The target is the lytic transglycosylase domain-containing protein from a Gemmatimonadaceae bacterium.

Target sequence: MKKSLTPLDAPPPTLASPFRSALRVAAQALALAGLLVGGAVWTIDQHQPLYANPGKLIKLPVAVVHAMRPSEEAYRMASVISGYTKDRGLAFQIADALVSIGRKENLDPAILLGIMVTESRFNPRAKSFVGARGLMQVMPVHAGGWGCGSRDLFDVESNICHGVAVLKQAVKDAPNMRSALLRYNGCVRSTNTPNCHRYDDIVLREADRAAQAMRLVRAHDTE

Starting minibinder, 91 residues: DDDDDDDDDKKKLKFIKAGLKLIKALQKALEEEGDDDDDEEYAETLEAIIEVIESLVEEGDVDMAAYLMIRALKAIKENPKLRKKLKKILS

A model of the two together, with the target as the first chain:
Amino acid sequence: MKKSLTPLDAPPPTLASPFRSALRVAAQALALAGLLVGGAVWTIDQHQPLYANPGKLIKLPVAVVHAMRPSEEAYRMASVISGYTKDRGLAFQIADALVSIGRKENLDPAILLGIMVTESRFNPRAKSFVGARGLMQVMPVHAGGWGCGSRDLFDVESNICHGVAVLKQAVKDAPNMRSALLRYNGCVRSTNTPNCHRYDDIVLREADRAAQAMRLVRAHDTE
Amino acid sequence: DDDDDDDDDKKKLKFIKAGLKLIKALQKALEEEGDDDDDEEYAETLEAIIEVIESLVEEGDVDMAAYLMIRALKAIKENPKLRKKLKKILS
């Protein structure tokens, strides 16, 4: 049954298994403390904290705990990705990268997700017959040329960094996003892939579907 | 690769173990050399992160443990003080 991204899939994930570890009580207390700190930071951001200690609450430990939580947008996107992969850590890792890179590079994260659905369906080990690799199906000739750290195109962060760099070049060379998407797919040469003239429609349809699904996820935390 | 799940879990566990060793070394450095108000609080936060990740590994949730390790290391690298101490440990 393909039930990804319905409102009934909105309940918060129950990440921890019930009570199987000697550290269970400590882990639950730390998870609760993380939720309480995250909730306090959320309240501080919106309503100014009532009990903020000026010397303690702006210190690094709060910032480190806050940085470990996915943003609300990344959480929603990870929920969408979880319809395609059973690896929840991967779903969150991809969502973090797409949201972070999209905002930094002024690219719509939903479009990036639409590319990734179309290219690999979130399989980081995907390899095409012609040698395109990973989540965004980046060709090896691009590895290492974009300041992305790792040259391993099966690495999640490296693949996304390279794929976004390739897309940004296509956006620079094209009059609009649809043309950029066709260039990303290689349709510039008109014969490189079957049905390449439909790539932009496919990506944008998947992007719209994902954006709609992400809006449905937000209901789980808004009491 | 026909058994990619087993290979992926082994790679994730190797990554998690290396990361935990690094974070524990950073925690110990903060405890031993810290006169600062912040160093004690940083050490407590790192201890909490270690315990959460170790608990996830014990429960078999290798996927989430690896994800949280990535996030923790990123947060450490983004903090100038912790990054500097980390560079000392690695040098």
């Amino acid at each position: 049954m393909k039930k990804s991204l319905t409102p009934l899939d909105a309940p918060p994930p129950t990440l921890a298994s019930p009570f199987r570890s000697a550290l269970r009580v400590a882990a639950q207390a730390l998870a609760l403390a993380g939720l309480l700190v995250g909730g306090a930071v959320w309240t501080i951001d919106q309503h100014q904290p009532l009990y903020a200690n000026p010397g303690k609450l702006i210190k690094l430990p709060v910032a480190v705990v806050h940085a470990m939580r996915p943003s609300e947008e990344a959480y929603r996107m990870a929920s969408v990705i979880s319809g395609y992969t059973k690896d929840r850590g991967l779903a969150f890792q991809i969502a973090d990268a797409l949201v972070s890179i999209g905002r930094k590079e002024n690219l719509d994260p939903a479009i990036l997700l639409g590319i990734m659905v179309t290219e690999s369906r979130f399989n980081p080990r995907a390899k095409s017959f012609v040698g395109a690799r990973g989540l965004m199906q980046v060709m090896p000739v691009h590895a290492g040329g974009w300041g992305c750290g790792s040259r391993d195109l099966f690495d999640v962060e490296s693949n996304i960094c390279h794929g976004v760099a390739v897309l940004k070049q296509a956006v620079k060379d094209a009059p609009n996003m649809r043309s950029a998407l066709l260039r990303y797919n290689g349709c510039v040469r008109s014969t490189n892939t079957p049905n390449c003239h439909r790539y932009d429609d496919i990506v944008l349809r998947e992007a719209d579907r994902a954006a709609q699904a992400m809006r449905l996820v937000r209901a789980h935390d808004t009491e | 690769d026909d058994d990619d799940d087993d290979d992926d879990d082994k790679k994730k566990l190797k990554f998690i173990k290396a990361g935990l060793k690094l974070i524990k070394a950073l925690q110990k450095a903060l405890e031993e050399e810290g006169d600062d108000d912040d160093d004690e609080e940083y050490a407590e936060t790192l201890e909490a992160i270690i315990e959460v990740i170790e608990s996830l590994v014990e429960e078999g949730d290798v996927d989430m443990a690896a994800y949280l390790m990535i996030r923790a290391l990123k947060a450490i690298k983004e903090n100038p003080k912790l990054r500097k101490k980390l560079k000392k440990i690695l040098s």

All structures and outcomes here were computed, not measured.

## Round 1: Met64→Ala, Leu68→Asp, Arg71→Phe

In the binder's third helix, Met64 rested against target Arg88 and Phe92, and Leu68 against target Met68. Arg71 also touched that methionine, hydrogen-bonded to the target backbone at Ala67 and Arg69, and formed a salt bridge with target Asp96.

With these swaps in place, predicted binding was much weaker than for the starting design, which remained the reference. The variant could not be placed reliably. Lost packing, lost polar bonds and a carboxylate facing methionine could all have contributed.

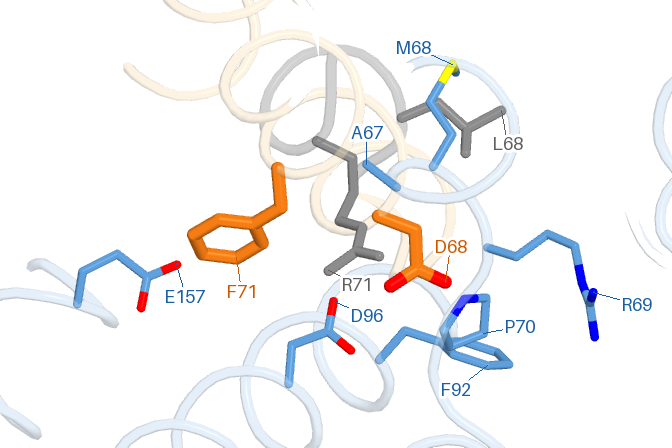
Arg71→Phe and Leu68→Asp laid onto the reference pose, with old side chains gray, new ones orange, and target residues, including Met68 and Asp96, blue. Dashes in these pictures mark polar contacts in a single prediction; a bond that most other predictions lack is treated as absent in the text.

## Round 2: Glu41→Asp, Tyr42→Ile, Arg71→Lys

In the second helix, Glu41 grazed target Pro61 and Tyr42 leaned on target Leu60, while Arg71 held its backbone bonds and salt bridge. Predicted affinity fell sharply relative to the reference, and the pose became uncertain. Lysine keeps the charge but lacks arginine's broad array of hydrogen-bond donors, a plausible cause that could not be separated from the other swaps.

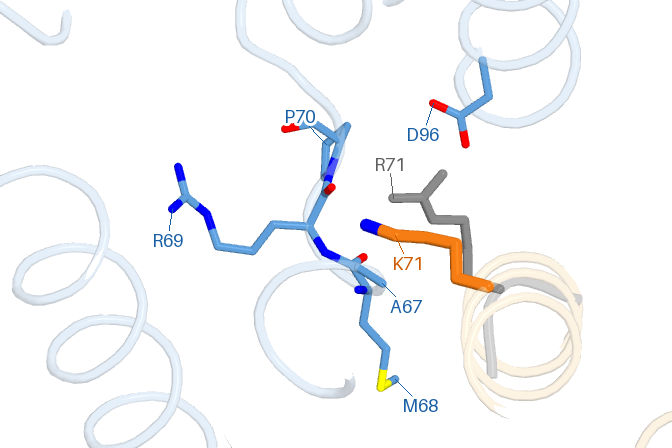
Arg71→Lys laid onto the reference pose, near target Ala67, Arg69 and Asp96.

## Round 3: Thr45→Phe, Ala72→Gly

Thr45, in the second helix, only brushed target Val64, and Ala72, in the third, just reached target Met68. The outcome was a large predicted gain in binding, making this the new reference.

The binder shifted: Phe45 lay against target Ala63 and Val64, Leu68 picked up target Tyr51, and Gly72 remained marginal. The aromatic ring probably covered a nonpolar patch better than threonine, though neither swap was tested alone.

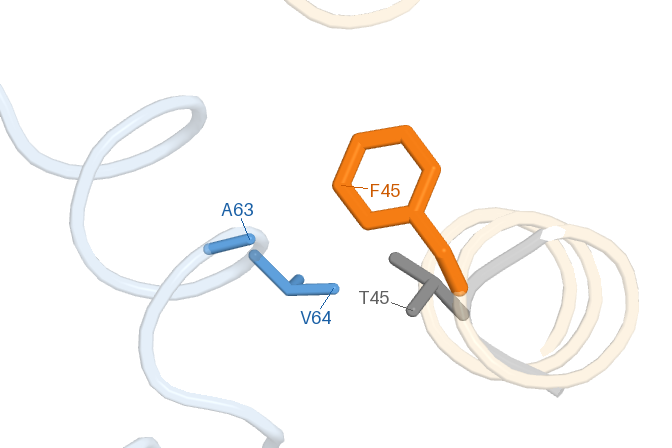
Thr45→Phe beside target Ala63 and Val64, with the old binder laid onto the new pose.

## Round 4: Asp63→Asn

Asp63, in the third helix, sat against target Asp87 despite their like charges. The computed effect of the swap was strongly unfavorable, and no dependable pose emerged. Removing a repulsion might have been expected to help, so the contacts do not explain this result.

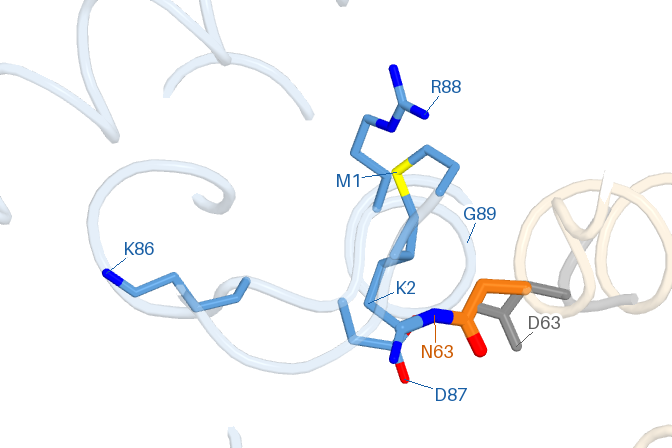
Asp63→Asn near target Lys86, Asp87 and Arg88.

## Round 5: Val52→Ile

Val52, in the second helix, made glancing contact with target Leu60. With isoleucine there, modelled binding was stronger than for the reference, and the swap was kept. In the adjusted pose, Ile52 grazed target Val64 and binder Leu68 left target Tyr51. The extra carbon may have improved the fit, but the contacts offer no clear explanation.

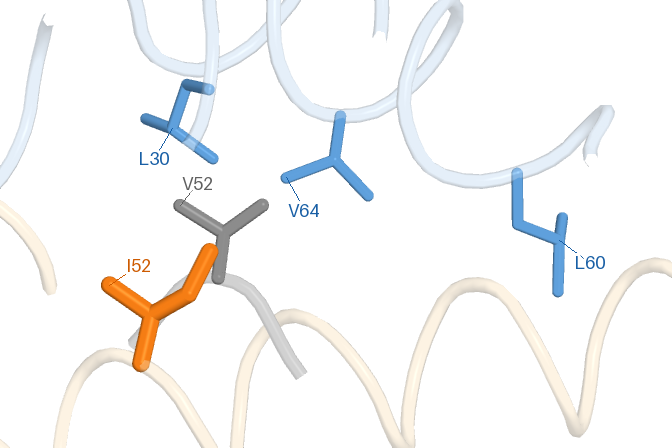
Val52→Ile with target Leu30, Leu60 and Val64.

## Round 6: Phe45→Leu

Phe45 now covered target Ala63, Val64 and Ala67. The leucine variant's predicted affinity dropped far below the reference. Leu45 held on to Val64 alone, and as the binder moved, Arg71 lost a backbone hydrogen bond it had acquired with target Met68. This patch of small side chains seemed to suit a broad ring.

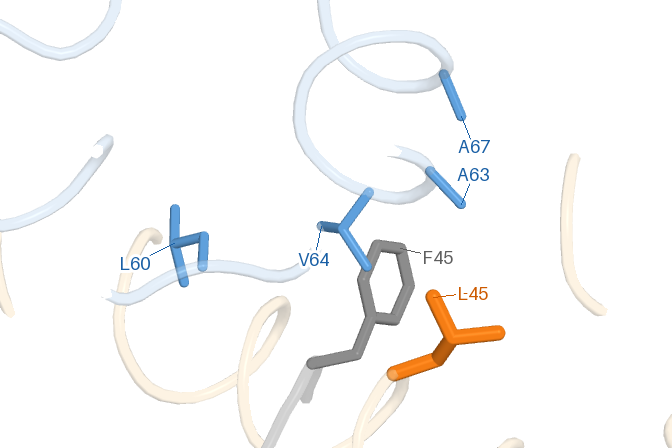
Phe45→Leu facing target Ala63, Val64 and Ala67.

## Round 7: Asp63→Ser, Met64→Phe, Arg71→Glu

Asp63 touched target Asp87, Met64 met target Arg88 and Phe92, and Arg71 bonded to target Asp96 and the backbone from Ala67 to Arg69. The result was a large loss of predicted binding, with no trustworthy pose. Glutamate would likely repel Asp96 and could not donate those hydrogen bonds, although the other swaps may also have hurt.

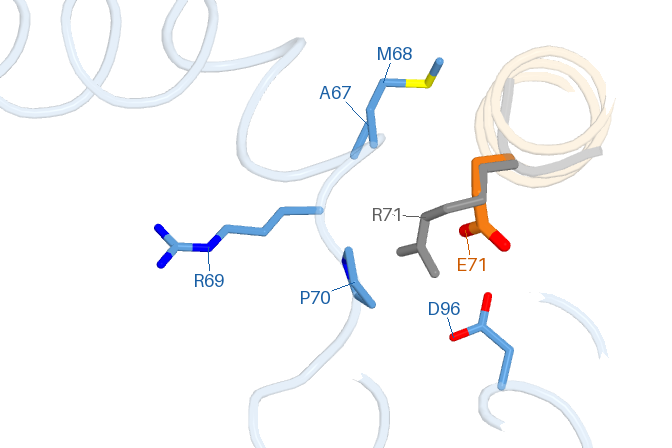
Arg71→Glu laid onto the reference pose, by target Ala67, Met68, Arg69 and Asp96.

## Round 8: Tyr67→Phe

Tyr67, in the third helix, nestled among target Gly89, Phe92, Gln93 and Asp96, hydrogen-bonding to the aspartate. The swap was predicted to be highly unfavorable for binding, and it left the placement unresolved. Phenylalanine lacks only the hydroxyl, which suggests that the bond to Asp96 mattered.

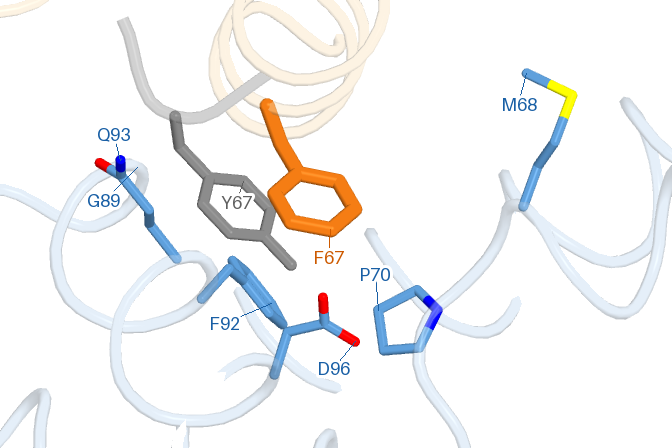
Tyr67→Phe among target Gly89, Phe92, Gln93 and Asp96.

## Round 9: Glu44→Arg, Tyr67→Ile

Glu44, in the second helix, had no lasting target contact, while Tyr67 occupied its site beside target Asp96. With both swaps made, computed binding was far weaker than for the reference, and the pose was doubtful. Isoleucine has neither ring nor hydroxyl, making it the likelier cause.

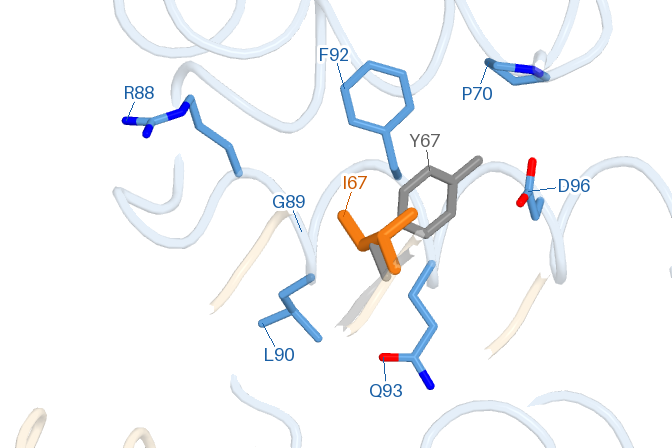
Tyr67→Ile laid onto the reference pose, near target Phe92, Gln93 and Asp96.

## Round 10: Ile52→Ala

Ile52 touched target Val64 only lightly. On trimming it to alanine, modelled affinity decreased steeply relative to the reference. The binder resettled with Ala52 against target Leu60, and Phe45 lost target Ala63. Bulk at position 52 may therefore have helped position the helix, even with little direct contact.

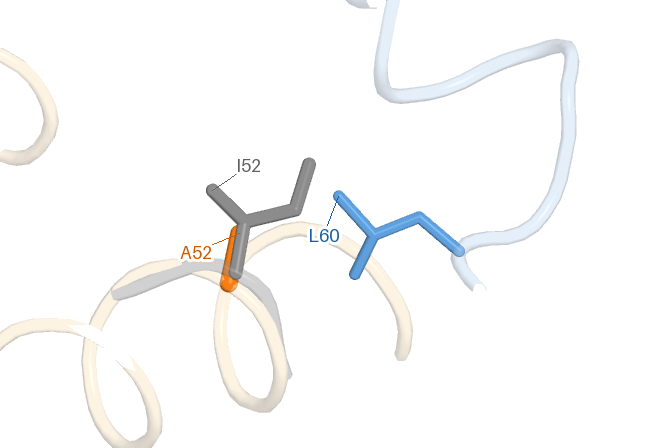
Ile52→Ala beside target Leu60, with the old binder laid onto the new pose.

## Round 11: Lys81→Ala

Lys81, in the fourth helix, made no consistent contact with the target. The outcome was no real change in predicted binding, and the reference stayed as it was. The pose moved, but Ala81 also stayed clear of the target, presumably why the swap mattered little.

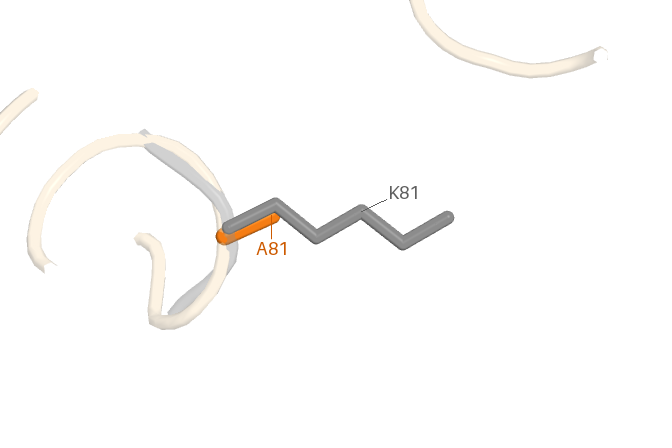
Lys81→Ala with the old binder laid onto the new pose and no target residue near enough to draw.

## Round 12: Tyr67→Trp

Tyr67 combined ring packing with its hydrogen bond to target Asp96. The modelled effect of tryptophan was very unfavorable, and no convincing pose was found. Its larger ring and differently placed donor probably could not reproduce tyrosine's fit.

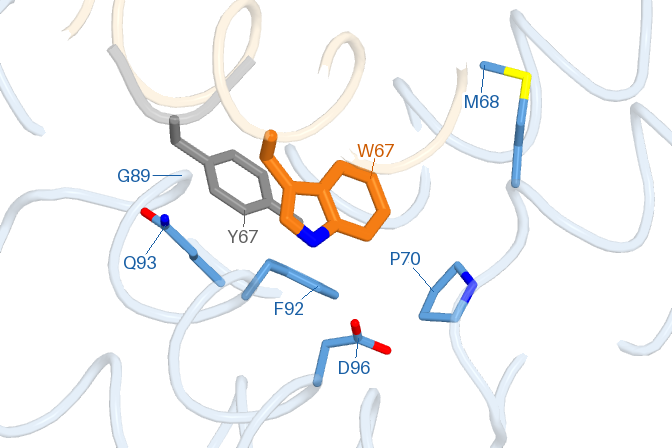
Tyr67→Trp with target Gly89, Phe92, Gln93 and Asp96.

## Round 13: Met64→Tyr

Met64 lay against target Arg88 and Phe92. With tyrosine in its place, binding was predicted to be much weaker than for the reference, and the binder's position was uncertain. A rigid ring may fit poorly where flexible methionine can adapt.

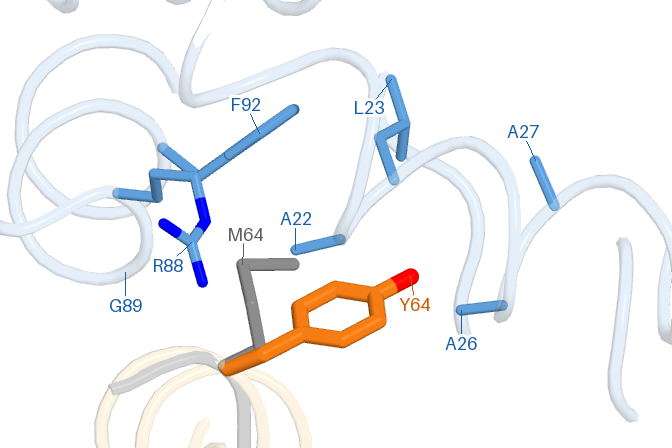
Met64→Tyr laid onto the reference pose, near target Arg88, Gly89 and Phe92.

## Round 14: Leu68→His

Binder Leu68 rested on target Met68. The histidine variant's predicted affinity rose above the reference, and the swap was carried forward. The pose shifted, with His68 still against that methionine. An imidazole can pack while offering polar edges, but the unchanged contact leaves the gain unexplained.

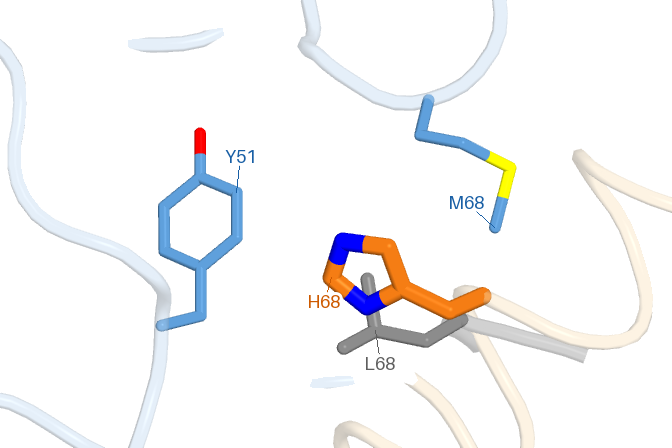
Leu68→His beside target Tyr51 and Met68.

## Round 15: Ala48→Gly, Glu51→Leu, Ile70→Leu

In the second helix, Ala48 pressed on target Val64 and Glu51 had no stable target partner. Ile70, in the third, met target Gln93. The result was a gain in predicted binding, and all three swaps entered the reference.

Gly48 skimmed target Leu60 and Val64, Leu51 stayed off the interface, and Leu70 kept the Gln93 contact. The binder's shift also brought Ile52 onto target Leu50. Better seating of the second helix may account for the gain, but no single swap can be credited.

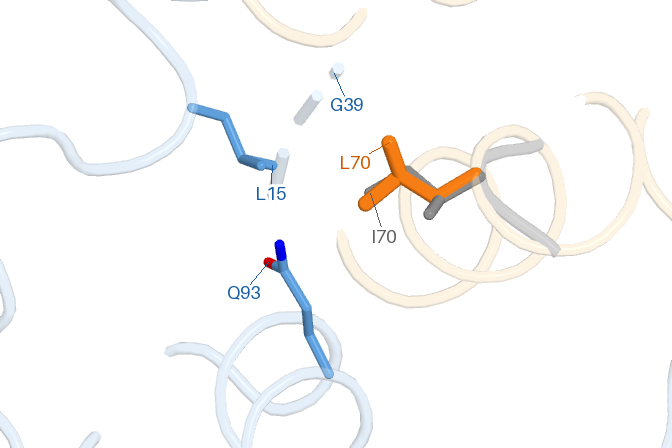
Ile70→Leu near target Gln93, with the old binder laid onto the new pose.

## Round 16: Leu22→Pro, Leu70→Met, Lys77→Arg

Leu22 in the first helix and Lys77 in the third had no regular target contacts, while Leu70 touched target Gln93. Together the swaps were strongly unfavorable for predicted binding.

In the altered pose, Met70 retained Gln93, Arg77 brushed target Glu157, and Phe45 lost target Ala63 and Ala67. Pro22 stayed away from the target but may have distorted the fold, since proline disrupts helices.

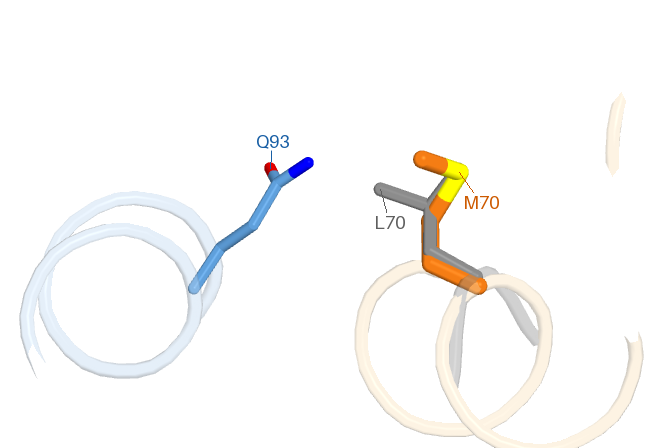
Leu70→Met beside target Gln93, with the old binder laid onto the new pose.

## The best design and what the target wants

The round 15 design was the best overall, with predicted binding far stronger than at the start. It carried Thr45→Phe, Ala48→Gly, Glu51→Leu, Val52→Ile, Leu68→His, Ile70→Leu and Ala72→Gly, and its interface was modelled with confidence.

Final sequence: DDDDDDDDDKKKLKFIKAGLKLIKALQKALEEEGDDDDDEEYAEFLEGIILIIESLVEEGDVDMAAYHMLRGLKAIKENPKLRKKLKKILS

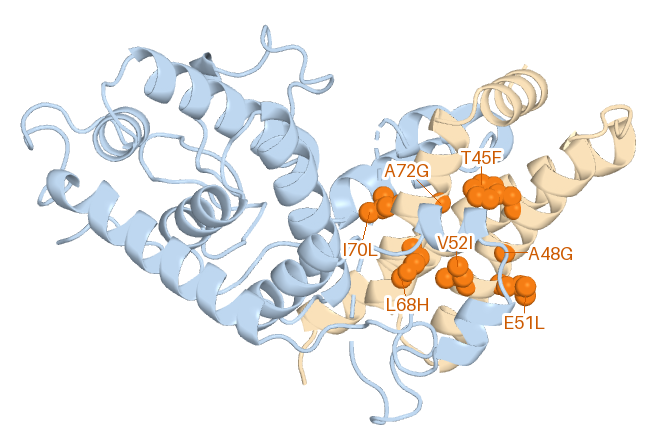
The final complex, with the target pale blue, the binder pale orange and the changed side chains as orange spheres.

On the binder's third helix, the predictions favor Tyr67, with its hydroxyl on target Asp96, and Arg71, linking that aspartate to the target backbone, although arginine was only ever replaced alongside other residues. They also favor flexible Met64 against target Arg88 and Phe92, Asp63 despite its acidic neighbor, and His68, which hydrogen-bonded to target Tyr51 in the final model. Binder Lys12 and Asp61 formed salt bridges with target Asp87 and Arg88, respectively, but were never varied.

On the second helix, they favor hydrophobic bulk: Phe45 across target Ala63, Val64 and Ala67, and Ile52, which ended up against target Leu50, Leu60 and Met68.

The predictions argue against shrinking binder positions 45 or 52, placing a ring at 64, turning Asp63 into asparagine, or replacing Tyr67, even with another aromatic residue.